Shaping a nanobody against a Corynebacterium ImmA/IrrE endopeptidase

A glutamate projects from a helix of the target, an ImmA/IrrE family metallo-endopeptidase from Corynebacterium, offering a negative charge beside a run of exposed backbone and several leucines. The binder is a nanobody. Every structure here is a model, and calculation, not experiment, decides whether a swap helps binding, hurts it or leaves it alone.

Target sequence: MTKSLHDLATLHHIHITWHTGGPKGAWLPSTRQISLRADMSDTQTLCTLAHELGHALQRHHACSDGKQERQADKWAANTLITIDEYAQAELLHDGHPGAIADELGVTRHLVEAWQSIYENQLTLRKAA

Starting nanobody: EVQLVESGGGLVQAGGSLRLSCVASGITSFDYHNAWYRQPPGNERDWVATIRGGRPLYADSVKGRFTVSRDNAKNTLYLQMNSLEPEDTATYYCWDNIFKIWGQGTLVTVSS

Computed backbone of the complex, before any changes:
């Protein structure tokens, strides 16, 4: 499931490691490492890796602020969800984030992030 | 370094079938988020189908007629197109959303 994201990391010389306890993920710019918590579901690991890659590819610091967190969420949302797939999933599930998340194979948090970033564009697309 | 190459396009009569292939090369894997798009002559690219984690999702216009699939051992994405209609005439493109790359396209022409 995450092999394509691992390949992207390798292309950018980012090393992926694993840890126990603490945060779900961390971007460590001094060593160009992403560390992922080992006890997560496949879906949580996917979305966490995408989020940390968002930090890495946008060259964020180790202690990110709220803007950097939103930028990382935006990158992960754009990488894991397209507007066409979202629109179809939304029609199937009447806008419910949990059911859309299950359909798209991502976390509810990421669907909610996607909605907050792109909901106005989706409304304009439906009206057109 | 990462490339997608489509093949299998051609001329087919309405009601016919055609199977498109997209082969990925480089260090990429088709293990998560791959799609087919098409561009009818003089129009914008339209989404056709996606496969993600082995689960397909289809545009309403092709549902029931087209099947997207993936062979991870061959690093190949497929689109089986049945019951083709003249409205399916387009250049078909393979898309990888992780690497943000398009293939070169393969032309499908459906004659009536």
């Amino acid at each position: 499931m995450t092999k394509s994201l691992h390949d992207l990391a390798t292309l950018h010389h980012i090393h992926i490691t694993w840890h126990t306890g603490g945060p779900k993920g961390a971007w460590l710019p001094s060593t160009r490492q992403i560390s992922l918590r080992a006890d997560m579901s496949d879906t949580q690991t996917l979305c966490t890796l995408a989020h940390e890659l968002g930090h890495a590819l946008q060259r964020h610091h180790a202690c990110s602020d709220g803007k950097q967190e939103r930028q990382a969420d935006k990158w992960a949302a754009n990488t894991l969800i397209t507007i066409d797939e979202y629109a179809q999933a939304e029609l199937l599930h009447d806008g419910h984030p949990g059911a859309i998340a299950d359909e798209l194979g991502v976390t509810r948090h990421l669907v909610e992030a996607w909605q907050s970033i792109y909901e106005n564009q989706l409304t304009l697309r439906k009206a057109a | 370094e990462v490339q997608l190459v489509e093949s299998g396009g051609g001329l087919v009569q309405a009601g016919g079938s055609l199977r498109l292939s997209c082969v990925a090369s480089g260090i990429t894997s088709f293990d998560y988020h791959n799609a087919w798009y098409r561009q009818p002559p003089g129009n914008e690219r339209d989404w056709v189908a996606t496969i993600r984690g082995g689960r397909p999702l289809y545009a309403d216009s092709v549902k029931g007629r087209f099947t997207v699939s993936r062979d991870n051992a061959k690093n190949t994405l497929y689109l089986q197109m049945n019951s083709l209609e003249p409205e399916d005439t387009a250049t078909y493109y393979c898309w990888d959303n992780i690497f943000k790359i398009w293939g070169q396209g393969t032309l499908v022409t459906v004659s009536s």

Numbering runs sequentially along each chain, with no antibody scheme. Swaps are always in the nanobody, and each mutant is built on and compared with the template, the best design so far.

What does I27K+H33L+N97M, in CDR1 and CDR3, do to the starting design?

Result: Predicted binding is reduced. H33 packs against target L80 and hydrogen-bonds to the glutamate, E85, which leucine only grazes. M97 lies along target T79 to T82 but gives up the asparagine's bonds to the N78 and T79 backbone. Position 27 remains peripheral. Lost polar pairing is a plausible cost, though no swap is isolated.

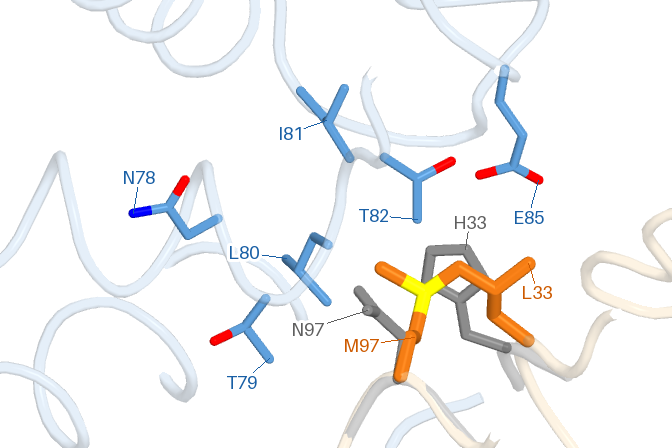
N97M and H33L near target N78 to T82 and E85, with old side chains gray, new ones orange and target residues blue. Throughout, dashed lines are the polar contacts of just the one model drawn; only those that persist from model to model count as bonds in the text.

How does Y32V fare in CDR1?

Result: The modelled interface improves. Tyrosine rests on target M1, L46 and L80, whereas valine sits against T2 and S4. A smaller side chain may let the loop settle more easily beside the target's N-terminus, though the contacts alone do not explain the gain. Y32V enters the template.

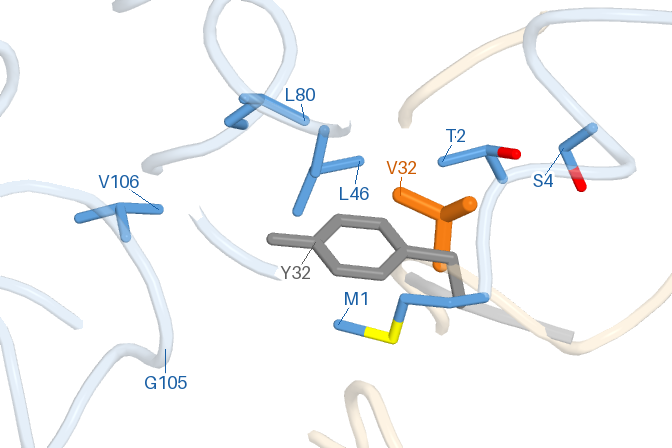
Y32V with target M1, T2, S4, L46 and L80.

What follows from I27W+R55Y, in CDR1 and CDR2?

Result: The calculation strongly disfavors it. Tryptophan keeps the isoleucine's contact with target D7 and adds T10. Tyrosine drops the hydrogen bond from R55 to the target D102 backbone and merely brushes E103. Removing a positive charge beside these acidic residues may hurt, as may the bulk at 27.

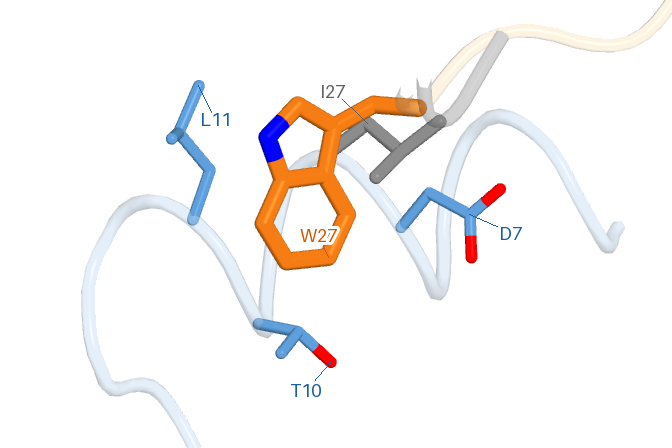
I27W with target D7, T10 and L11.

What happens with D31G in CDR1?

Result: The swap is predicted to impair binding. D31 hydrogen-bonds to the backbone of target K3 and S4 and to the S4 side chain, while glycine makes no lasting contact. A carboxylate suits the free backbone NH groups at the start of a helix, so the mutant probably loses a helix cap.

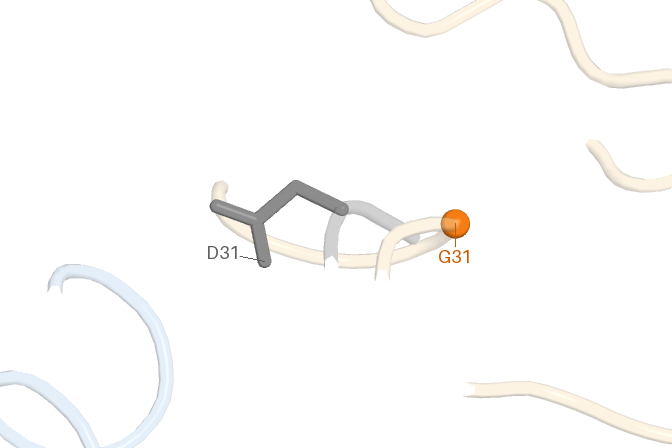
D31G, with the old binder laid onto the new pose and no target residue near enough to draw.

What is the effect of I27V+T50S, in CDR1 and CDR2?

Result: Predicted binding is greatly improved. Each swap trims a methyl group and keeps its contacts: V27 packs on target D7, and S50 still hydrogen-bonds to E85. Nearby, nanobody H33 gains a bond to the target T79 backbone and packing on I81, while R52 now packs against E85. Serine may leave its neighbors more room, but the credit is shared. Both swaps join the template.

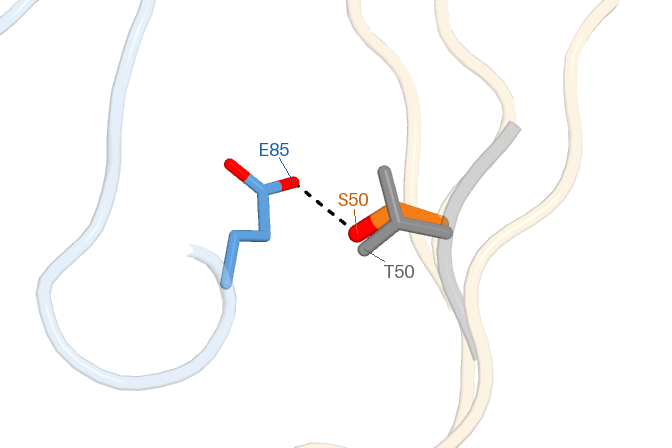
T50S with target E85.

Where does H33T+S50I+L57I, in CDR1 and CDR2, lead?

Result: The modelled interface deteriorates sharply. T33 makes only glancing contacts where histidine bonded to target T79 and E85. I50 packs on D84 and E85 without a hydroxyl to offer, and I57 loses the leucine's contact with E103. Nanobody D46 also comes close to the like-charged target D84. Crowding a carboxylate while removing its donors is a likely penalty.

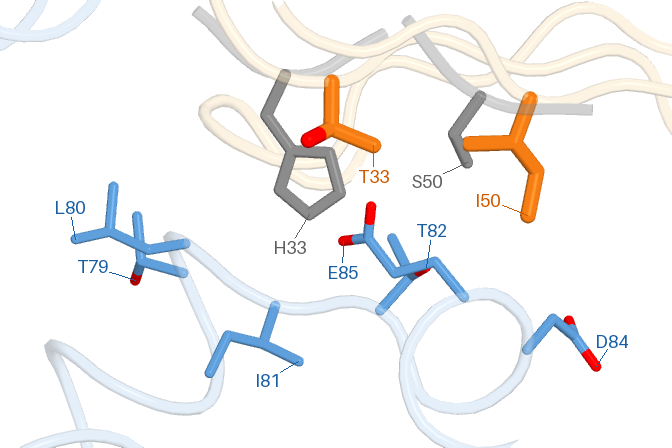
H33T and S50I with target T79 to T82, D84 and E85.

And H33T+N34G+L57I, in the same loops?

Result: This combination is favored by the calculation. With S50 retained, T33 hydrogen-bonds to target E85, although the histidine's wider contacts are gone. I57 keeps only the packing on Q88, and position 34 has no steady contact before or after. Elsewhere in CDR1, T28 gains bonds to target D7 and packing on K3, so glycine may let the loop rearrange. The contrast with the previous mutant points to S50I as harmful, N34G as helpful, or both. All three swaps pass into the template.

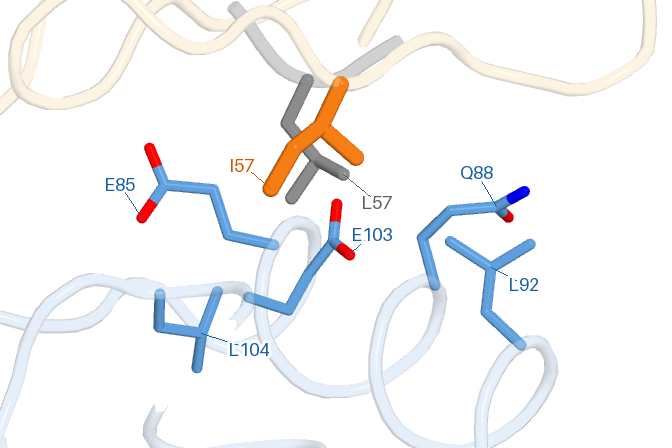
L57I with target E85, Q88, L92, E103 and L104.

How does the template respond to T28N+N97V, in CDR1 and CDR3?

Result: The pair is disfavored by the calculation. N28 reproduces the threonine's contacts with target K3 and D7. Valine, however, cannot replace the bonds from N97 to the target N78 and T79 backbone, and it only skims T79 and T82. As with methionine earlier, a nonpolar residue at 97 is a suspect.

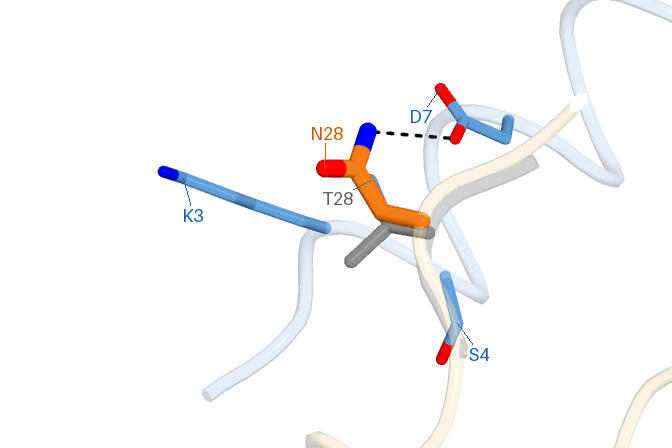
T28N with target K3, S4 and D7.

What comes of R52D+G53A+N97Q, in CDR2 and CDR3?

Result: Predicted binding is greatly reduced. The mutant has no reliable modelled placement, so its contacts cannot be read. In the template, R52 forms a salt bridge with target E85 and bonds to the L80 and L104 backbone; aspartate would probably repel the glutamate. Adding a methyl at 53, near target M1, and lengthening the backbone-binding amide at 97 could also contribute.

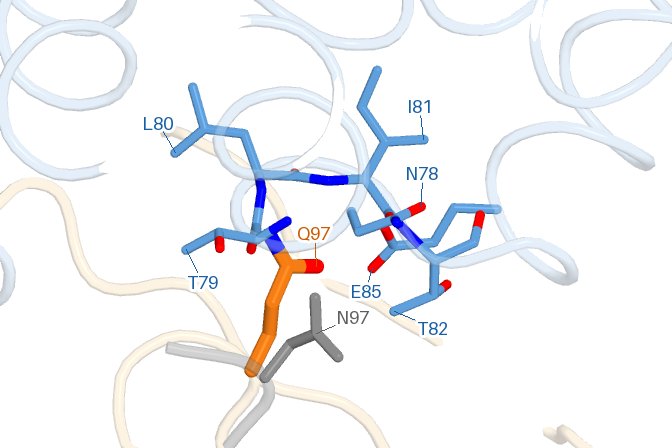
N97Q laid onto the earlier design's pose, with target N78 to T82 and E85.

What does D31L+F99L+K100R change, across CDR1 and CDR3?

Result: The calculation disfavors it heavily. L31 loses the aspartate's bonds to target K3 and S4. L99 hardly reaches target L8 and L11, on which phenylalanine packs, and R100 trades the lysine's bond to the N78 backbone for one to T79. Nanobody T28 also lets go of D7. The hold on the target's first helix appears to loosen broadly.

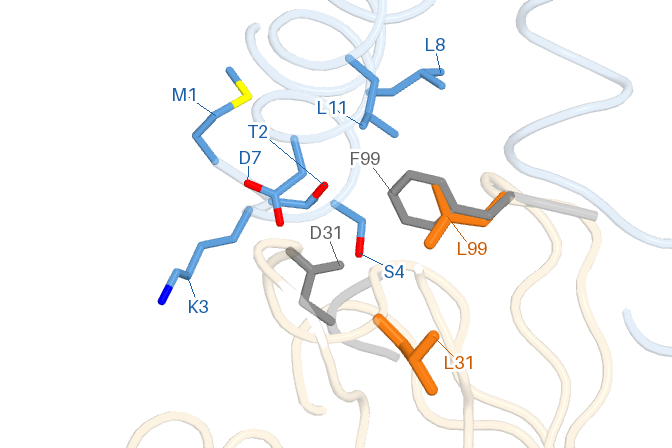
D31L and F99L with target M1 to S4, D7, L8 and L11.

How does T28W+R52W+F99I, with a swap in each CDR, perform?

Result: It is predicted to impair binding severely. W28 spreads over target S4, D7, L8 and L11 but forfeits the threonine's bonds to D7. W52 packs widely and hydrogen-bonds to E85, yet lacks the arginine's salt bridge and backbone bonds. I99 scarcely meets L8, and nanobody T33 loses its bond to E85. The added aromatic surface apparently cannot repay these losses.

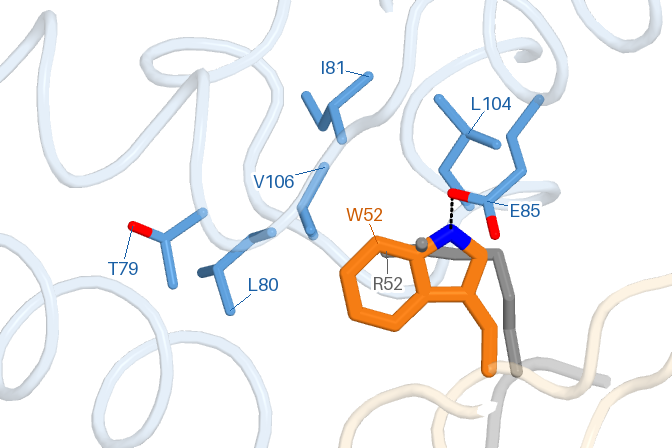
R52W with target T79 to I81, E85, L104 and V106.

What does F99L do alone in CDR3?

Result: The modelled interface deteriorates markedly. Phenylalanine covers target S4, L8 and L11, while leucine holds no stable contact, and nanobody T28 again releases K3 and D7. This swap alone is enough for a large loss. Since isoleucine also falls short of the patch, the ring's reach and flat face seem to matter beyond simple hydrophobicity.

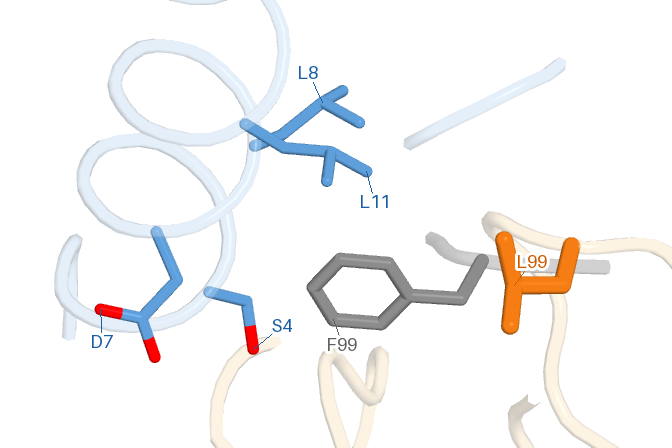
F99L with target S4, D7, L8 and L11.

What about I57L, restoring the original CDR2 residue?

Result: Predicted binding is essentially unchanged. Isoleucine packs on target Q88, and leucine on E85 and E103 instead. Either shape seems to fit, which suggests that the earlier gain from H33T+N34G+L57I owes more to its CDR1 swaps. The template keeps I57.

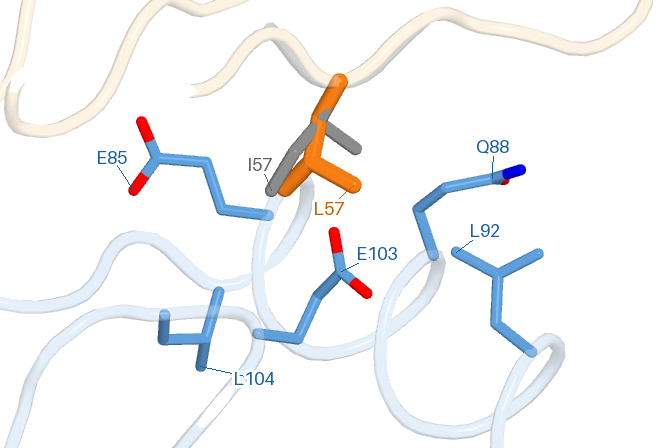
I57L with target E85, Q88, L92, E103 and L104.

What is the outcome of D31N+R55N+P56Y, in CDR1 and CDR2?

Result: A large drop in binding is predicted. N31 packs on target K3 without the aspartate's hydrogen bonds. N55 bonds to the target D102 and E103 backbone but cannot keep the salt bridge that R55 makes with E103 in this template. Position 56 only brushes E103 either way. Neutral amides may be poor substitutes for these charges, though the effects cannot be separated.

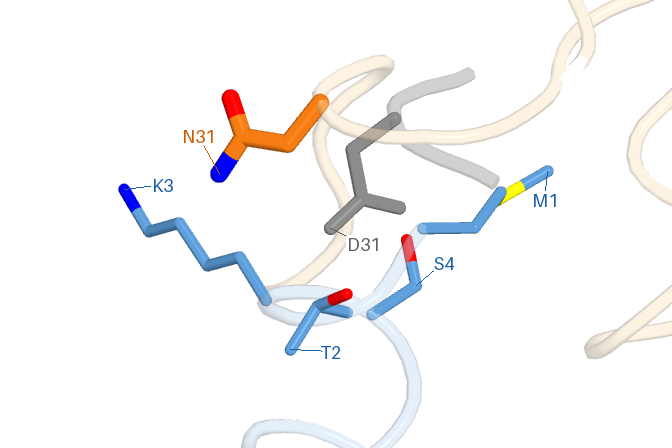
D31N with target M1, T2, K3 and S4.

How does I98M fare in CDR3?

Result: It is strongly disfavored by the calculation. Isoleucine packs on target S4, L5 and T79. Methionine keeps T79 but exchanges the others for L8, and neighboring nanobody F99 loses S4 and L11. The rigid, branched isoleucine may both fill its niche and position the ring next door.

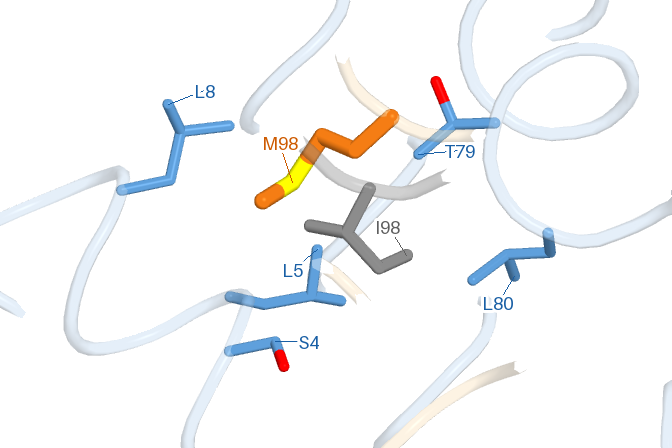
I98M with target S4, L5, L8, T79 and L80.

What does D31T do in CDR1?

Result: Predicted binding is reduced. Threonine packs on target S4 and bonds to it through its own backbone, but the aspartate's fuller bonding to K3 and S4 is gone. Like glycine, leucine and asparagine, it fails to reproduce that pattern, which supports a role for the carboxylate.

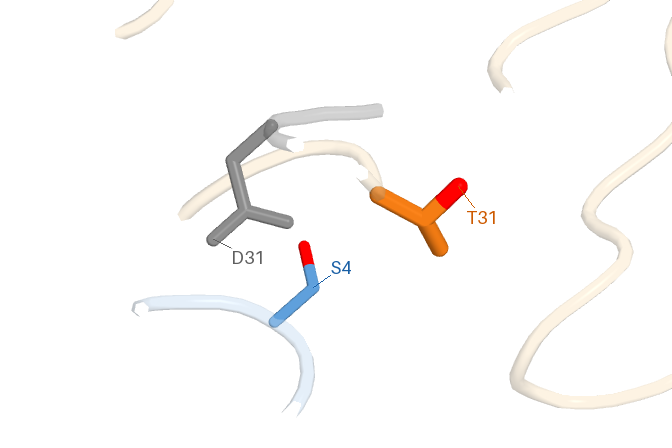
D31T, with the old binder laid onto the new pose beside target S4.

The best design overall is the template carrying I27V+Y32V+H33T+N34G+T50S+L57I. Its predicted binding is far better than that of the start, and its interface is modelled with confidence.

Final nanobody: EVQLVESGGGLVQAGGSLRLSCVASGVTSFDVTGAWYRQPPGNERDWVASIRGGRPIYADSVKGRFTVSRDNAKNTLYLQMNSLEPEDTATYYCWDNIFKIWGQGTLVTVSS

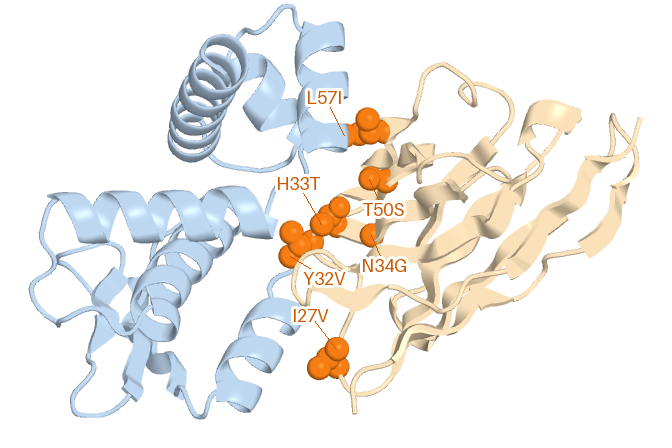
The whole final complex, with the target pale blue, the binder pale orange and side chains that differ from the start as orange spheres.

What does this target want from a binder? Around its E85, the predictions favor small hydroxyl side chains at nanobody positions 33 and 50 and arginine at 52, with another arginine at 55 facing target E103. Along the target's first helix, the clearest preferences come from single swaps: aspartate at 31 to bond with K3 and S4, isoleucine at 98 against L5, and phenylalanine at 99 over L8 and L11. The favored design also uses nanobody T28 to bond with target D7, and N97 and K100 to bond with the backbone around N78. Framework residues Y37, W47 and D60 meet target D84 and Q88, but are never varied.

The calculations favor compact residues at nanobody positions 27, 32 and 34, and accept leucine or isoleucine at 57. They argue against shrinking the ring at 99, making 98 flexible or removing the acid at 31. Less certainly, because those swaps come in groups, they discourage removing either arginine and trading hydrogen bonds for hydrophobic bulk at 28, 33, 50 or 97.